Side-chain replacements in a minibinder against a bacterial DUF985 protein

A phenylalanine on a strand near the N-terminus is the most distinctive residue of this site on a bacterial DUF985 domain-containing protein. The starting design, an 82-residue minibinder, meets it with both a helix and a strand. All structures and outcomes here are predictions from a model, and none has been checked in the laboratory.

Target sequence: MCLLLATIVTFSVTHKQMDEVMMSRNPQDAQAIKTLLGLKPLPQEGGFYRETYRSACTIAGAGLPASYEGDRNAGTAIYFLLTPEEHSAWHVLPSDELFHFYLGDPVVMTQLPPGGGVDTQTLGVDLAAGQRPQVLVPGGAWQACRLAAGGALALLGCTVAPGFDFRDFHVATPEEVDRLAERNPTASEEIRRLAPRAHRS

Starting binder sequence: SEEMMKAITKDTYNFLVDLARLAEDGATEKELRAEVEIFRKALEKKYGLRFKLTLALEDSEEEDGDDRKTVSSLTLEIPQNQ

The two are predicted to dock like this:
């Protein structure tokens, strides 16, 4: 029998241990990335970001769909960092957003297109496992994401076209999260898990 | 190798904490097992070893009417090339 020579370790955890680990979990690599890239908290959504690109090409409001108020740059890009404590809460933009995986641990993304359905994708570099380093969120789709369990950090890029403006940025209210979960019963728990954290006080 | 085992143990414990929290928040068995598969592959890539992970779940004693699960344990096995 070939069962004799394996390392076997069994893990369990209590609620107290879970709280202790979360309080003591302080990824130094994430802090270094924040410092090196000049990242700051992203209000309401969560995570850490810095805008690195804003196109000098401007699209006049008259050339944009009616959902846009005023002019927009043709495109914008940011660095976006997730940590175990910070998920990207449910939000929607009228513009398309491309996510680019740069480094770190996989990111589980859920999208809710306006036409219905639930689209779940994993940002990462393991192509054979179905991960993709580039994922599109079409304008009008609700989107949220988090680190896969056990992840310490993920550094992403996000490009938005027409360019990002906080006038377009809508983070889900608690009532909207409830409605999204009710409309998507197969994903209702993930939807609720990725709610804004009470607007983080 | 001893230092590697400490790192694997820390990574696995952090994963278990995250997984148990997902379960508390109502993640389905299918969702929990998908997370285990993501983590198993991440471990293999990080450490260059094969790993087997066995997840043990229990039905929740509270609020019946849900198929809510709790994480009982996670067993990590590193086969010896057999």
């Amino acid at each position: 029998m070939c069962l004799l020579l394996a390392t076997i370790v069994t893990f369990s955890v209590t609620h107290k241990q879970m709280d202790e680990v979360m309080m003591s979990r302080n990824p130094q690599d994430a802090q270094a990335i924040k410092t090196l890239l000049g990242l700051k908290p992203l209000p309401q959504e969560g995570g850490f970001y810095r805008e690195t690109y804003r196109s000098a090409c401007t699209i006049a409001g008259a050339g944009l769909p009616a959902s846009y108020e005023g002019d927009r740059n043709a495109g914008t890009a940011i660095y976006f960092l997730l940590t175990p404590e910070e998920h990207s809460a449910w939000h929607v933009l009228p513009s398309d957003e491309l996510f680019h995986f740069y480094l770190g641990d996989p990111v589980v993304m859920t999208q809710l297109p306006p036409g219905g359905g639930v689209d779940t994708q994993t940002l990462g570099v393991d192509l054979a496992a179905g991960q993709r380093p580039q994922v599109l969120v079409p304008g009008g789709a609700w989107q949220a994401c988090r680190l896969a369990a056990g992840g310490a950090l993920a550094l992403l890029g996000c490009t938005v076209a027409p360019g990002f403006d906080f006038r377009d940025f809508h983070v889900a209210t608690p009532e909207e999260v409830d409605r999204l979960a009710e409309r998507n019963p197969t994903a209702s728990e993930e939807i609720r898990r990725l709610a804004p954290r009470a607007h983080r006080s | 190798s001893e230092e590697m085992m400490k790192a694997i143990t820390k990574d696995t414990y952090n994963f278990l904490v995250d997984l148990a929290r997902l379960a508390e928040d109502g993640a389905t068995e299918k969702e929990l097992r998908a997370e285990v598969e993501i983590f198993r592959k991440a471990l293999e890539k990080k450490y260059g070893l094969r790993f087997k992970l066995t997840l043990a779940l229990e039905d929740s004693e509270e609020e019946d009417g849900d198929d809510r699960k709790t994480v009982s344990s996670l067993t990590l096995e590193i086969p010896q090339n057999q």

The phenylalanine is target F11, and binder T9, T12, Y13 and L16 gather around it from the first helix. That helix continues past target M18, V21, M22 and R25. The binder's second helix reaches target P106, A129, R146 and A149, while its second strand and tail pair with the target backbone from L5 to F11. Each candidate carries replacements in the binder and is compared with the current lead, initially the starting design.

1. E24F/Q80K is less likely to bind than the starting design, by the model. In the lead, binder E24 on the first helix hydrogen-bonds to target H15, and Q80 in the tail lies against target L5, backbone bonded to backbone. Phenylalanine cannot keep the H15 bond, and lysine brings charge beside a leucine. The candidate has no reliable placement, so either explanation is tentative.

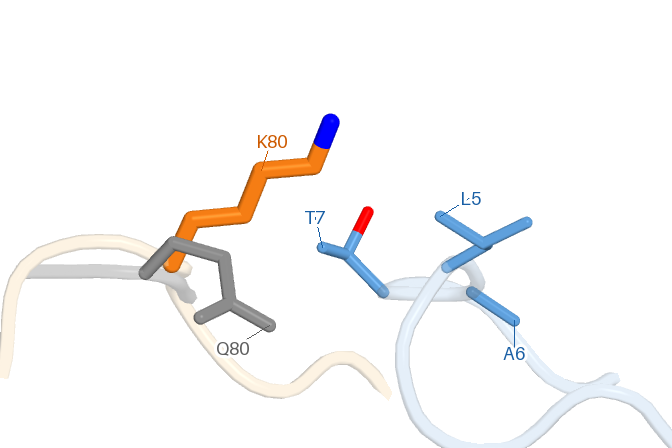
Q80K is shown beside target L5, A6 and T7, with the old side chain gray, the new one orange and target residues blue. In every panel, a dashed line is a polar contact in that particular model; the discussion ignores those that don't recur across predictions.

2. L22D/D25E also lowers the modelled chance of binding. On the lead's first helix, L22 rests against target R146 and R193, and D25 only grazes target E189 and R193. An acid might seem suited to two arginines, but leucine may be covering their nonpolar stems, which aspartate would do poorly. The model finds no dependable arrangement in which to check this.

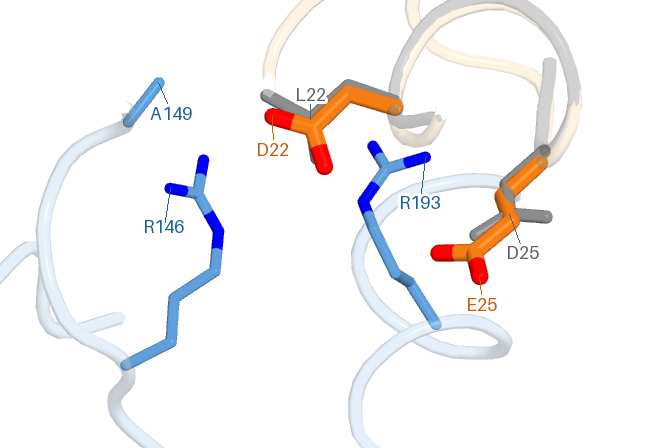
L22D and D25E are shown with target R146, A149 and R193, with the candidate superimposed on the earlier design's pose.

3. With Y13Q/K41R, predicted binding becomes far more likely. Binder Y13 touches target F11, V13 and V21, whereas glutamine keeps only F11, and the bond from binder E24 to target H15 disappears. On the second helix, R41 retains lysine's contact with target A129 and adds a salt bridge to target D126. Arginine's longer reach plausibly helps, although glutamine may contribute too. This candidate becomes the current lead.

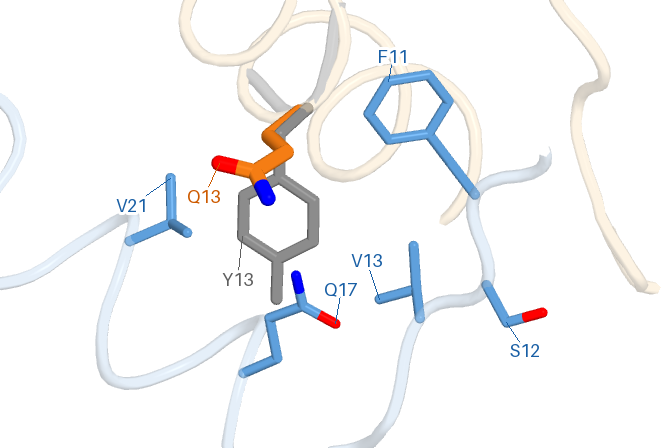
Y13Q is shown among target F11, S12, V13, Q17 and V21.

4. A20S/R41E leaves the binder far less likely to bind in the model. Serine at position 20 of the first helix touches target M18 as alanine does, though it is more polar. Binder E41 still meets target A129, but now holds a negative charge close to target D126. Exchanging a salt bridge for repulsion is the likelier cause.

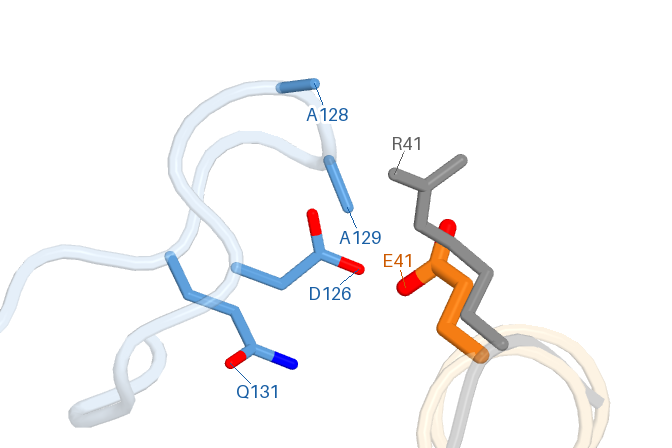
R41E is shown with target D126, A128, A129 and Q131.

5. For V17A/R41K, the predicted likelihood of binding falls sharply. Binder V17, on the first helix, fits against target M18, V21 and M22, a hydrophobic patch that alanine would fill less well. Lysine at 41 restores a residue that made no bridge to target D126 in the starting design. Both could matter, but the candidate's position on the target is unresolved.

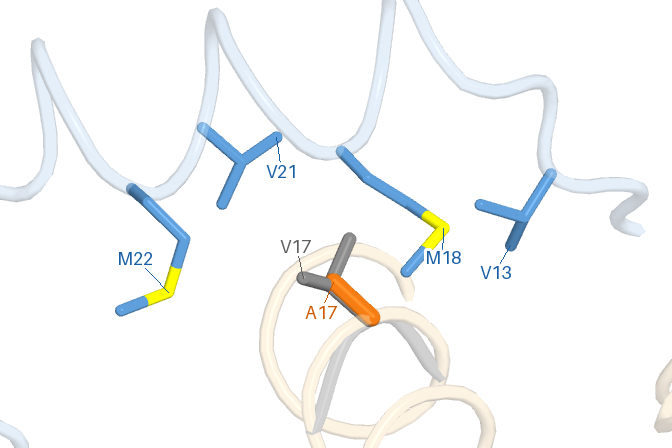
V17A is shown with target V13, M18, V21 and M22, with the candidate overlaid on the earlier design's pose.

6. K45R/Q80W makes binding more likely, according to the model. Binder K45, a helical turn beyond R41, merely touches target D126; arginine forms a salt bridge with it and also reaches target V125. In the tail, W80 preserves glutamine's contacts with target L5, extends over A6 and hydrogen-bonds to T7. Binder D25 also gains a salt bridge to target R193. Better charge pairing and broader packing are both credible reasons, and both replacements pass into the current lead.

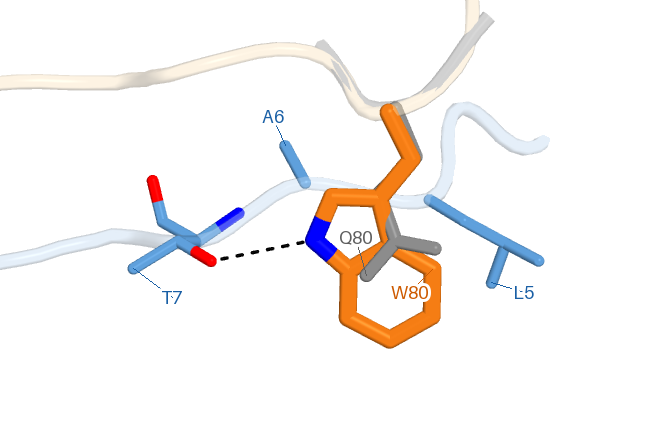
Q80W is shown next to target L5, A6 and T7.

7. The model rates Q13F/L76F less likely to bind. Binder F13 extends beyond target F11 to V13, Q17 and V21. On the second strand, F76 keeps its backbone bond to target V9 and adds side-chain contact with V9 and F11. Binder E24 regains target H15 and binder T75 settles against target T10, but the bridge from binder D25 to target R193 is lost. The largely richer contacts do not explain the decline.

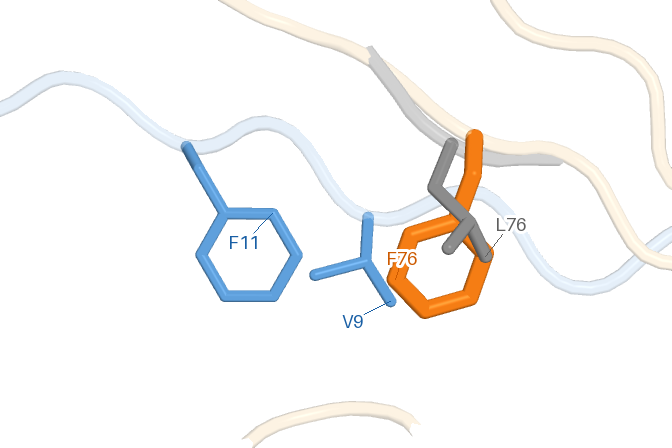
L76F is shown with target V9 and F11.

8. L76G/W80I is far less likely to bind, by the model. In the lead, binder L76 pairs with the backbone of target V9, and W80 covers target L5 and A6. Glycine could make the same backbone bond, but its flexibility tends to weaken strands, and isoleucine lacks tryptophan's broad ring and side-chain hydrogen-bond donor. These remain inferences, since the complex is not modelled with confidence.

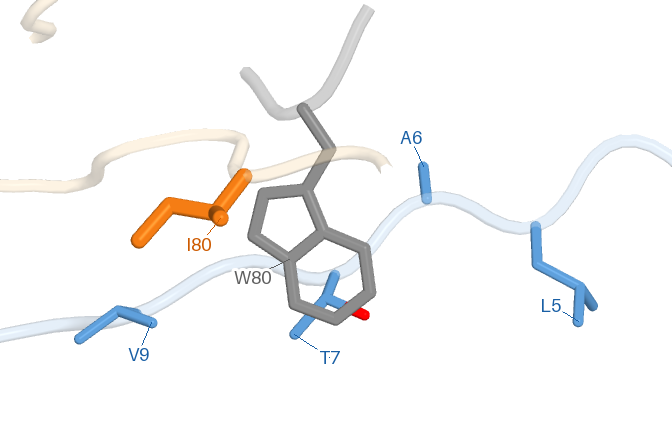
W80I is shown with target L5, A6, T7 and V9.

9. A large drop in the predicted chance of binding follows E24F/R45K. Binder F24 makes firmer contact with target M18 than glutamate does. K45, however, only brushes target D126, giving up arginine's salt bridge and its contact with target V125. Among other shifts, binder V17 trades target M22 for V13, and binder D25 loses target R193. The lost bridges may outweigh the new packing.

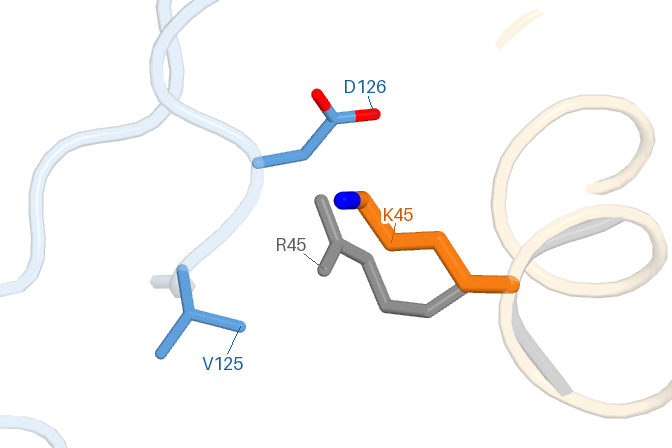
R45K is shown beside target V125 and D126.

10. I78K/W80N reduces the computed likelihood of binding. Binder K78 keeps the strand's backbone bond to target T7, which requires no particular side chain. N80 has no persistent contact with the target, losing tryptophan's hold on L5, A6 and T7. A loosened tail would fit the result, though lysine is also a weaker strand former than isoleucine.

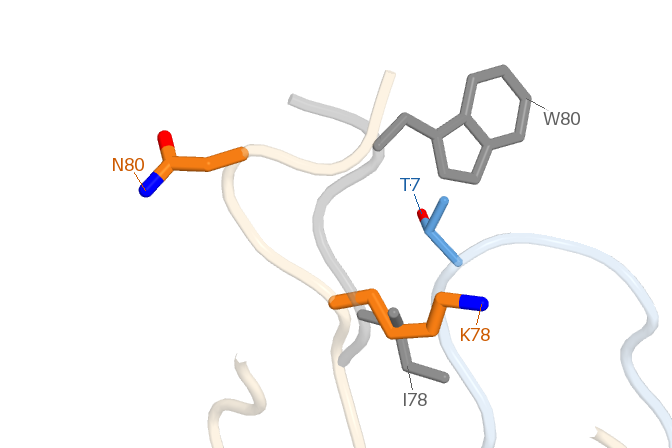
W80N and I78K are shown with target T7, with the old binder superimposed on the new pose.

11. Binding is far less likely for L16D/E77D, the model indicates. Binder L16 nestles against target F11, S12 and V13, where aspartate would put a charge into largely nonpolar surroundings. On the strand, binder E77 lies along target I8, and aspartate is shorter and less suited to strands. Burying charge is the stronger suspect, but no trustworthy pose emerges to confirm it.

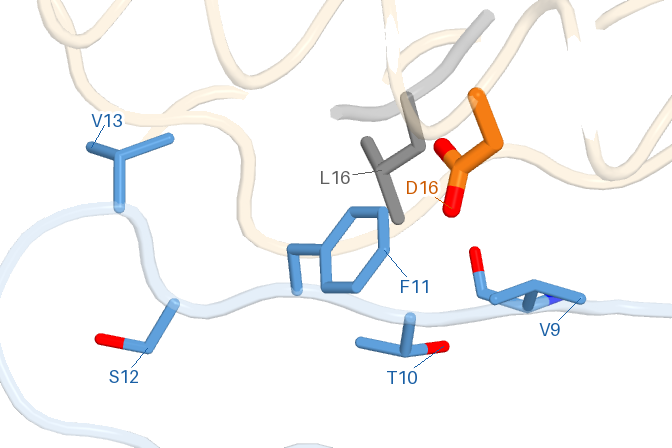
L16D is shown with target V9, T10, F11, S12 and V13.

12. T9I/R45E comes out far less likely to bind in the prediction. Isoleucine at binder position 9 touches target F11 as threonine does, and binder L76 gains contact with that ring. E45 makes no lasting target contact, where arginine holds V125 and D126. An acid cannot pair with D126, which probably accounts for much of the loss.

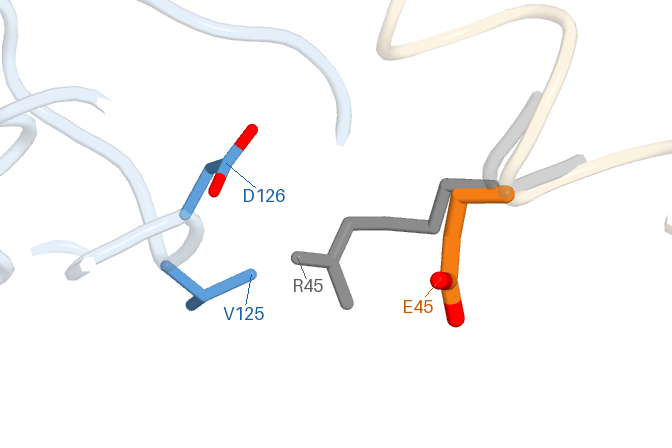
R45E is shown with target V125 and D126.

13. Under T9L/E35S, the modelled prospect of binding declines steeply. On the lead's second helix, E35 forms a salt bridge with target R146, touches target A149 and hydrogen-bonds to its backbone. Short, neutral serine is unlikely to do all this, while leucine at binder position 9 adds bulk beside target F11. The candidate cannot be placed reliably, and the two effects are not separable.

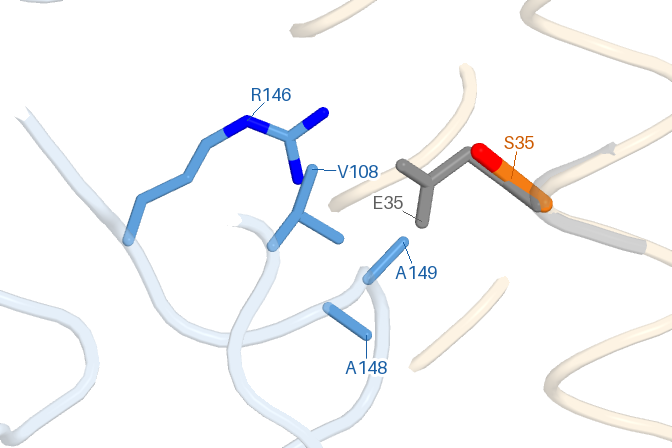
E35S is shown with target V108, R146, A148 and A149, with the candidate overlaid on the earlier design's pose.

14. The model finds R41K/R45K far less likely to bind. Binder K41 still touches target A129 and K45 skims target V125, but neither bridges to target D126. Because the charge is unchanged, the result suggests that the arginines, taken together, matter for their reach and their flat, hydrogen-bonding guanidinium groups.

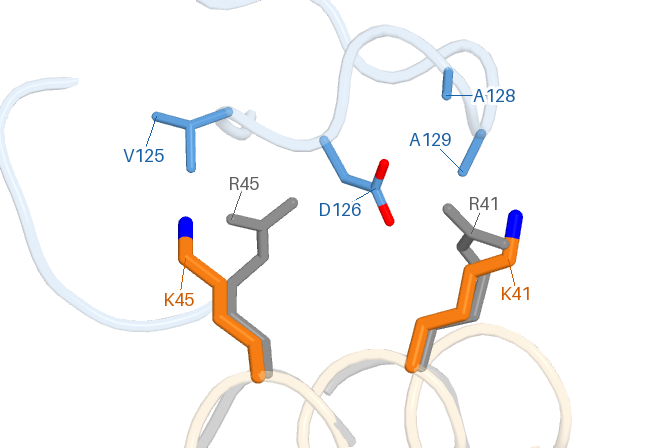
R41K and R45K are shown with target V125, D126, A128 and A129.

15. D25E/E31N is more likely to bind, by the model. Binder E25 keeps aspartate's salt bridge to target R193 with a longer side chain. On the second helix, E31 by now only grazes target T186, and N31 has no stable contact. Binder N14 gains contact with target V21, and binder L22 adds a hydrogen bond to target R193 involving the backbone. The first helix may sit better, but neither replacement can be credited alone. Both are kept.

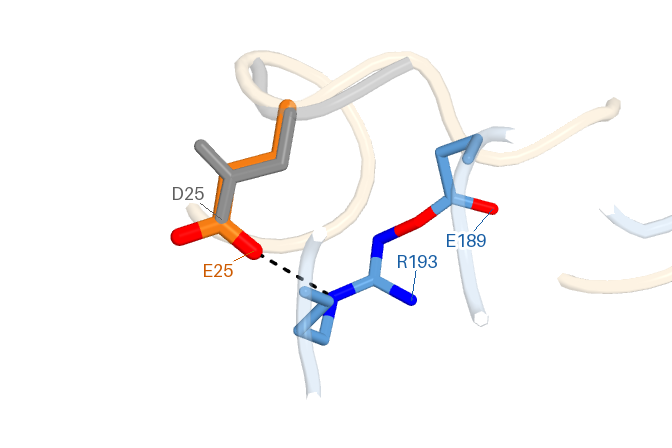
D25E is shown with target E189 and R193.

Candidate 15 is the best design overall, carrying Y13Q/D25E/E31N/K41R/K45R/Q80W. Its interface is modelled with confidence, and it is predicted to be far more likely to bind than the starting design.

Final binder sequence: SEEMMKAITKDTQNFLVDLARLAEEGATEKNLRAEVEIFRRALERKYGLRFKLTLALEDSEEEDGDDRKTVSSLTLEIPWNQ

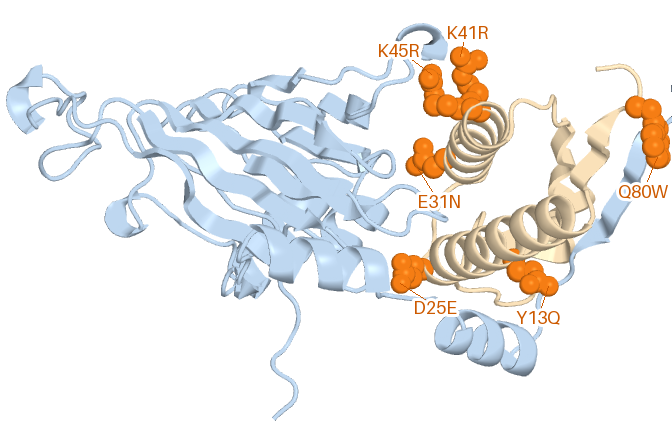
The whole final complex is shown with the target pale blue, the binder pale orange and side chains that differ from the start as orange spheres.

The predictions favor a binder that combines strand pairing, hydrophobic packing and well-placed charges. Binder residues 74, 76, 78 and 80 pair with the backbone of target F11, V9, T7 and L5, with tryptophan at 80 covering L5 and A6. On the first helix, the favored design has nonpolar L16 against target F11 and V13, V17 in the patch formed by target M18, V21 and M22, and L22 along target R146 and R193. Target D126 is best met by arginines at binder positions 41 and 45, while binder acids D18, E25 and E35 answer target R25, R193 and R146, respectively.

The predictions disfavor acids or lysines at binder positions 41 and 45, aspartate at 16 or 22, smaller residues at 17, 35 and 80, and glycine in the pairing strand. Extra aromatic bulk at binder positions 13, 24 and 76 brings no predicted gain despite added contacts. Because every replacement is tested in a pair, these preferences are tentative for single positions, and the evidence is clearest for the arginines facing target D126.